Let's begin with our starting design, a nanobody of 124 residues, and how it sits on its target, an Hpt domain protein from Leptonema.

Here is the target: MSRIRLEVSKELEDIMPLFLDTVSKNISSIHDALQSGDFETVRTLGHRMKGAGGGYGFDRVTELGREIEIAAKESNAARCRSLNEELSQLMANTDIVFVDKPL

And here is the nanobody: QVQLQESGGGLVQAGDSLRLSCAASGRTSSIGAMGWFRQAPGKEREFVAGIGRNGRTTHYADFVKGRFTISRDNVKNTVYLQMNSLKPEDTAVYYCAADLLNIDGVDPDYIDYWGQGTQVTVSS

The predicted pose of the binder on its target:
């Protein structure tokens, strides 16, 4: 997995760590929900990440959130697991750099 | 962790104005977007207006656009809804809402925190 540099406005410096922590916790919650067949939880967490990623300039989280929501609506556990692993790898391989740019 | 308290509701006549306030307390630094929803008896709760963390990005439901204005004071951790030209159809309990994750606007499908609501009654 290649490293990804995400340039984020300095205006988000105080809240970006909370966003990243939340995504990490969602990855764990999706993993647990899939083990118990709880697709409603998976759908909900996917939906929320789909809605939130754009505000932080992290479009790949938005895209993965959307795909997770879709796969969960279809009760497609294998697809949900694959997407959640991709999200985990994205988070592990992304470096956040705060820069002077407008929101 | 975050508490939301609405105020400013009441009984008014059609055509009147009313200003709702919602004070946030607790871990307010973690709050992203905030907004207002309403629920009339026997109806589903519906989005009214939302405002981003920056206090500049605003969103309005089609049915209230032009009559209502949302604003936010991040020093006071308070969001406001100025309601002008009120109609009997605006009668509802108005709820303050806050999202932790979304910073551009509230997600009508998922809200992290709700207030207790304040009654607005508009008589003809």
């Amino acid at each position: 997995m290649s490293r990804i540099r995400l340039e984020v406005s300095k205006e988000l410096e105080d809240i970006m760590p909370l966003f990243l922590d939340t995504v990490s916790k969602n990855i764990s919650s999706i993993h647990d929900a899939l083990q118990s067949g709880d697709f409603e939880t998976v759908r909900t967490l996917g939906h929320r990440m789909k809605g939130a990623g754009g505000g932080y300039g992290f479009d790949r989280v938005t895209e993965l959130g959307r795909e997770i929501e879709i796969a969960a609506k279809e009760s497609n556990a294998a697809r949900c697991r694959s997407l959640n692993e991709e999200l985990s790898q994205l988070m592990a391989n992304t470096d956040i750099v705060f820069v002077d740019k407008p929101l | 962790q975050v508490q939301l308290q609405e105020s400013g509701g009441g009984l008014v006549q059609a055509g009147d104005s009313l200003r709702l306030s919602c004070a946030a307390s607790g871990r307010t630094s973690s709050i992203g977007a905030m907004g207002w929803f309403r629920q009339a008896p026997g109806k589903e709760r519906e989005f009214v207006a939302g405002i981003g963390r920056n206090g500049r990005t605003t969103h309005y439901a089609d049915f209230v656009k032009g009559r209502f204005t949302i604003s936010r004071d991040n020093v006071k951790n308070t969001v406001y809804l100025q309601m002008n030209s009120l109609k009997p159809e605006d009668t509802a309990v108005y709820y303050c809402a806050a999202d932790l994750l979304n910073i551009d606007g509230v997600d009508p499908d998922y809200i992290d925190y709700w207030g207790q609501g304040t009654q607005v009654t508009v008589s003809s």

The structures are computed, and each change in binding reflects a prediction of interface quality, not a measurement. Residues are numbered sequentially along each chain, not by an antibody scheme.

The nanobody meets a mostly helical surface, chiefly through CDR3. Its L101 rests against target F19, T22 and A52, with a backbone hydrogen bond to Y56. Beside it, binder N102 hydrogen-bonds to the backbone of target A52, and binder I103 covers target L12, G55 and Y56. Further along the loop, D107, D109, Y110 and D112 face a polar stretch of the target: R43, T44, H47 and R48. From CDR2, R53 forms a salt bridge with target D14.

This design is our first running best. Every mutation is in the binder.

## Candidate 1: L101H

Compared with the running best, the binder carrying L101H shows a predicted loss of affinity. Histidine yields no reliable pose, so we can only infer that a polar ring poorly suits the leucine's largely nonpolar site at target F19, T22 and A52.

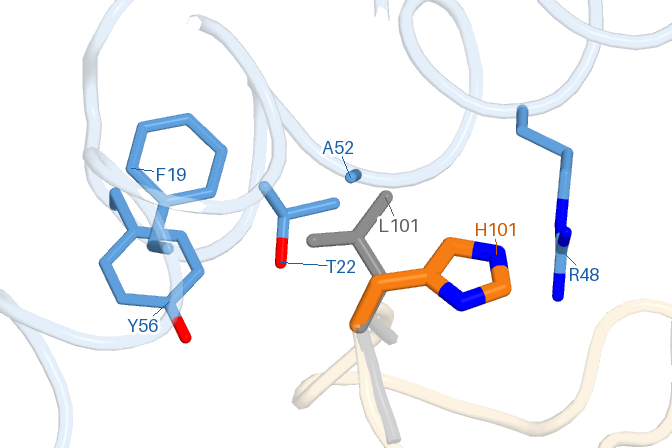
Here is L101H near target F19, T22, A52 and Y56, with the old side chain gray, the new one orange and target residues blue. Dashes in these pictures mark polar contacts in a single prediction; the description keeps to bonds found in a majority of the models.

## Candidate 2: I103M and D107S

Predicted affinity after I103M and D107S stands below that of the running best. The pair disturbs both the isoleucine's packing and the aspartate's hydrogen bond to target H47. The new pose is uncertain, and we cannot divide the blame.

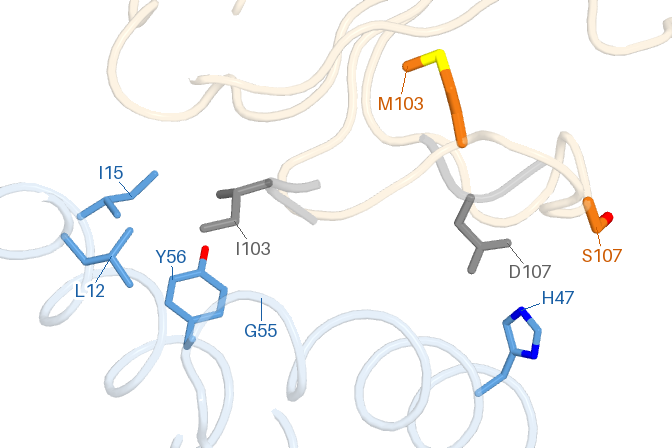
I103M and D107S are laid onto the earlier pose, by target L12, H47, G55 and Y56.

## Candidate 3: D109G and Y110I

With D109G and Y110I, modelled affinity decreases. Glycine removes a side chain that leans on target H47, while isoleucine lacks both the tyrosine's ring, which lies against target T44 and R48, and its hydroxyl. Either could matter, but there is no dependable pose to inspect.

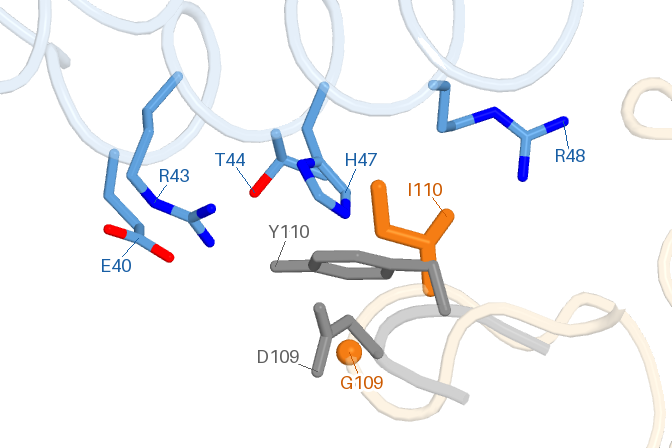
D109G and Y110I appear beside target R43, T44, H47 and R48.

## Candidate 4: Y110F and D112E

In terms of predicted binding, Y110F with D112E is a step backward. Phenylalanine keeps the packing but drops the hydrogen bond to target R43. Glutamate keeps the charge, yet only grazes target R48, which pairs with binder D99 instead. Even conservative mutations can undo polar contacts.

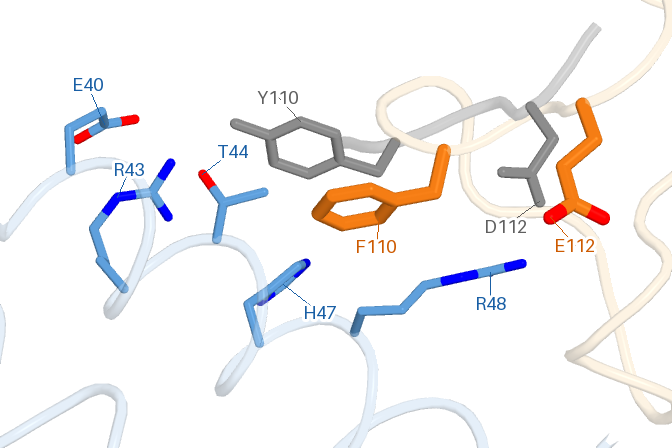
We see Y110F and D112E with target R43, T44, H47 and R48.

## Candidate 5: I103M

Now take I103M alone: it is predicted to bind far more loosely than the running best. No trustworthy pose emerges. Methionine is hydrophobic too, so the surface at target L12, G55 and Y56 may prefer isoleucine's compact, branched shape.

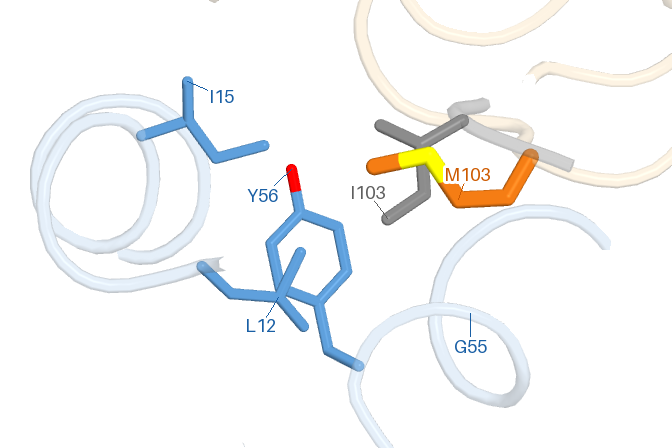
I103M is shown among target L12, I15, G55 and Y56.

## Candidate 6: D104N and D109E

Against the running best, the binder carrying D104N and D109E shows a computed gain in affinity. Binder position 104 only brushes target G55 either way. At 109, where aspartate simply rests on target H47, the longer glutamate adds a hydrogen bond to it and a salt bridge to target R43, despite approaching the like charge of target E69. That reach plausibly helps, though neither mutation is tested alone. We carry both forward.

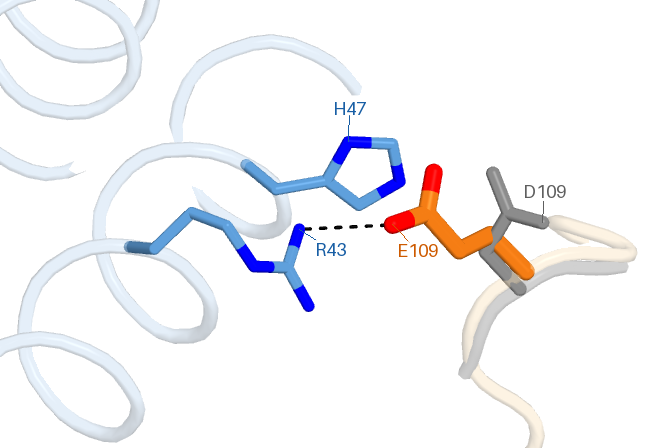
This view shows D109E with target R43 and H47.

## Candidate 7: R53S and D112S

After R53S and D112S, expected affinity stands far below that of the running best. The salt bridges to target D14 and R48 both disappear. The nanobody adopts a different pose, its S53 hydrogen-bonding to target D21 and its S112 to target R48, which suggests that the charge pairs help set its orientation.

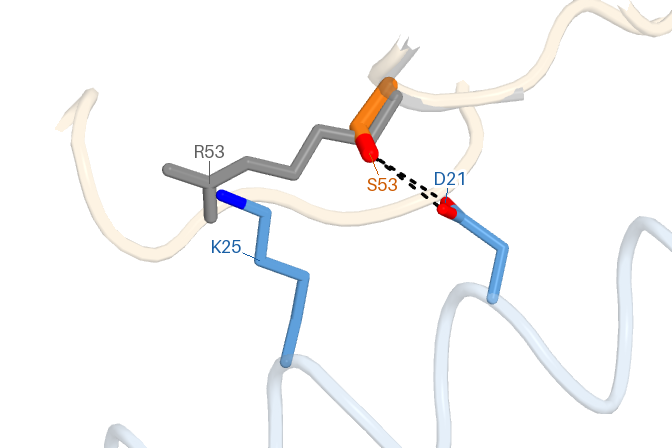
R53S appears near target D21 and K25, with the old binder laid onto the new pose.

## Candidate 8: N54Y

The N54Y variant's predicted affinity increases. Asparagine touches only the target's L103. Tyrosine keeps that contact, reaches target L12 and hydrogen-bonds to the backbone of target E11. Binder I103 gives up L12, but a ring with a polar tip apparently more than compensates. N54Y joins the running best.

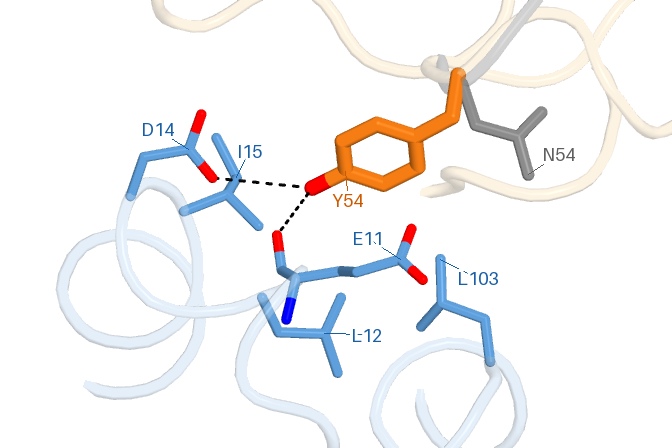
N54Y is drawn with target E11, L12 and L103.

## Candidate 9: N102M

For modelled binding, N102M is a step back from the running best. Methionine lies against target G51 and A52 but loses the asparagine's hydrogen bond to the A52 backbone. A small polar side chain seems better suited to this exposed main chain.

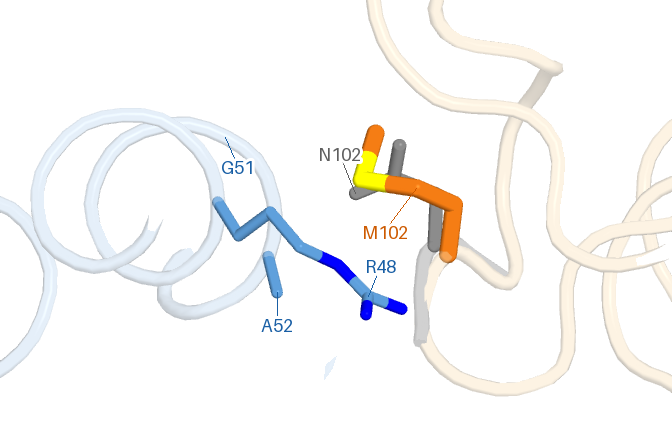
Here is N102M beside target R48, G51 and A52.

## Candidate 10: D112N

Next is D112N, which the prediction marks as probably looser than the running best. The salt bridge to target R48 becomes a hydrogen bond, and binder N102 loses hold of target A52. With size nearly unchanged, charge is the likely issue, even though binder D99 picks up R48.

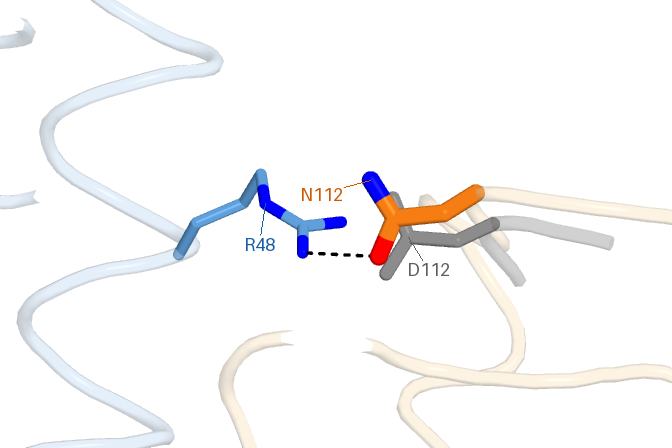
D112N is shown with target R48.

## Candidate 11: L101F and N102M

Relative to the running best, the binder carrying L101F and N102M shows a large predicted loss of affinity. Phenylalanine keeps the leucine's contacts and adds target M49, but methionine again forfeits the bond to target A52, and binder Y110 leaves target T44. The loss exceeds that of N102M alone, so perhaps two bulkier neighbours fit poorly together.

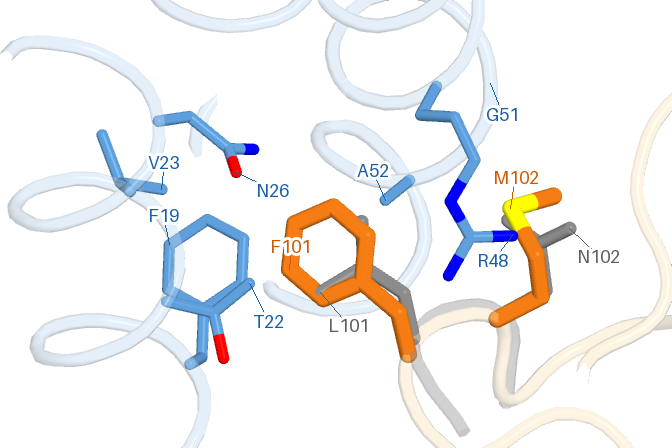
L101F and N102M appear with target F19, T22, R48, G51 and A52.

## Candidate 12: I111V

Computed affinity after I111V is about level with that of the running best. Neither side chain makes a lasting target contact, and the shifts nearby, including binder Y110 losing its bond to target R43, have little net effect. We keep isoleucine.

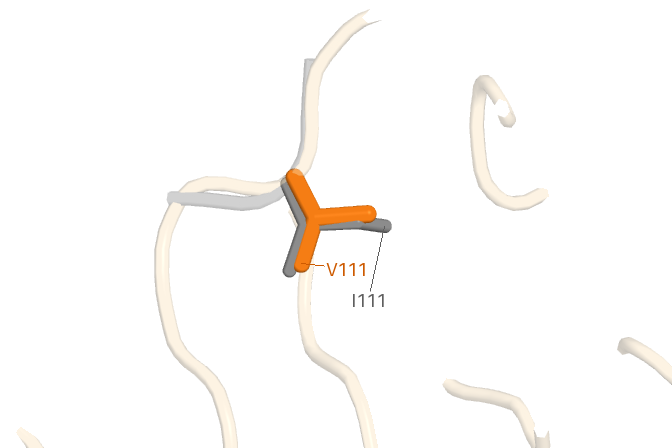
I111V is shown with no target residue close enough to draw.

## Candidate 13: D107Y

The D107Y variant's predicted affinity falls sharply. Aspartate hydrogen-bonds to target H47, whereas the tyrosine variant cannot be placed with confidence. Losing that small acceptor, finding no room for a ring, or both could be responsible.

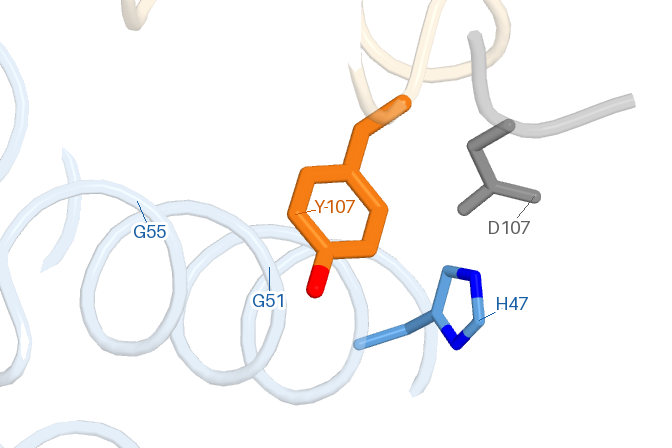
We see D107Y near target H47, G51 and G55.

## Candidate 14: I103H

In terms of expected binding, I103H is a long step backward. Histidine leaves target G55 and Y56 for G51 and A52, and hydrogen-bonds to the backbone of target R48. Binder Y54, L101 and N102 each lose a contact. The new bond seems a poor trade for the isoleucine's fit.

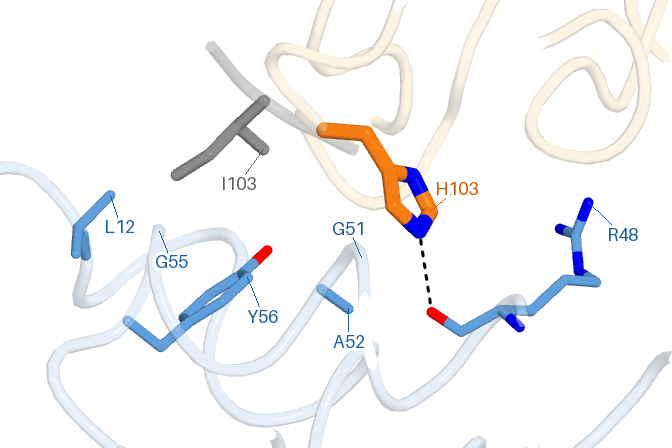
I103H is drawn among target R48, G51, A52, G55 and Y56.

## Candidate 15: R53H and Y54V

Consider R53H with Y54V: probably far looser than the running best, by prediction. Histidine reduces the salt bridge with target D14 to a hydrogen bond, and valine keeps target L103 but loses E11 and L12. Both shorter side chains may weaken the hold of CDR2.

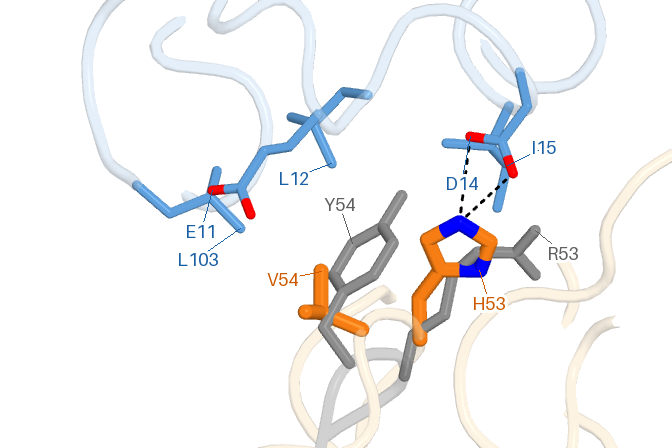
R53H and Y54V appear beside target E11, L12, D14, I15 and L103.

## Candidate 16: D99N and L101F

Compared with the running best, the binder carrying D99N and L101F gains predicted affinity. Binder position 99 has no stable target contact before or after. Phenylalanine trades target R48 and A52 for packing against I15, L18 and Y56, while keeping F19, T22 and the backbone hydrogen bond. That more hydrophobic setting may outweigh the hydrogen bonds lost by binder N102 and Y110.

Recall that the same ring sits differently, and fares badly, alongside N102M. Context appears to matter, and we cannot separate the ring's contribution from that of D99N. Both mutations go forward.

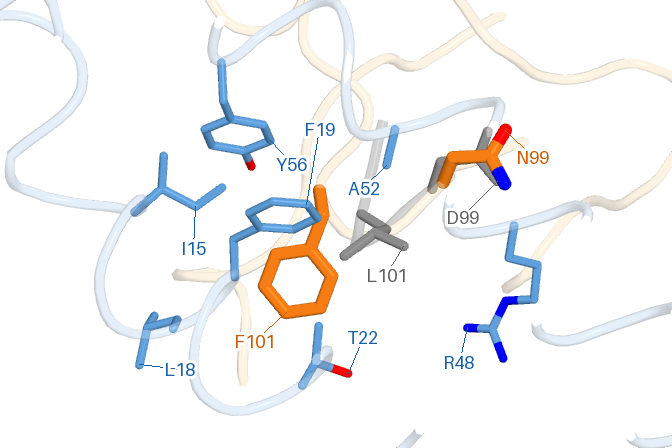
D99N and L101F are shown with target I15, L18, F19, T22 and Y56.

## Candidate 17: R53L and D112E

Modelled affinity after R53L and D112E stands far below that of the running best. Leucine cannot pair with target D14 and only skims I15, while glutamate makes no lasting contact. The pose shifts, and binder Y54, F101 and I103 lose contacts, again suggesting that the salt bridges position the rest.

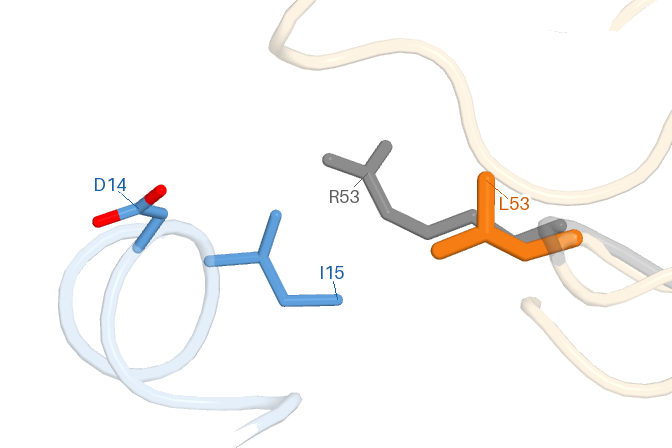
Here is R53L beside target D14 and I15.

## What this target wants

The best design overall is candidate 16, carrying N54Y, D99N, L101F, D104N and D109E. It is predicted to bind far better than the start, with a confidently modelled interface.

Its sequence is: QVQLQESGGGLVQAGDSLRLSCAASGRTSSIGAMGWFRQAPGKEREFVAGIGRYGRTTHYADFVKGRFTISRDNVKNTVYLQMNSLKPEDTAVYYCAANLFNINGVDPEYIDYWGQGTQVTVSS

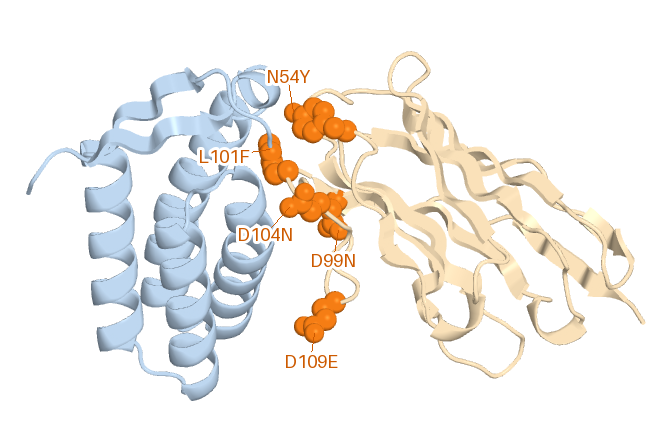
The whole final complex has the target in pale blue, the binder in pale orange and the side chains that differ from the start as orange spheres.

So what do the predictions favor? In the middle, they favor shaped hydrophobic packing: branched I103 against target L12, G55 and Y56, and leucine or phenylalanine at binder 101 against target F19 and T22. The ring is favored here in company with N99 and the small N102.

On either side, they favor matched charges: binder R53 for target D14, and binder D112 for target R48. In CDR2, Y54 adds packing and hydrogen bonds, and R56 pairs with target E11 in the final model. Around target H47, they favor binder D107 and E109, although the latter's salt bridge does not persist in the final model, with aromatic Y110 across target T44 and R48.

They argue against histidine at binder 101 or 103, methionine at 102 or 103, tyrosine at 107, and giving up either salt bridge at 53 or 112. This target appears to care about a side chain's length and shape as well as its chemical class.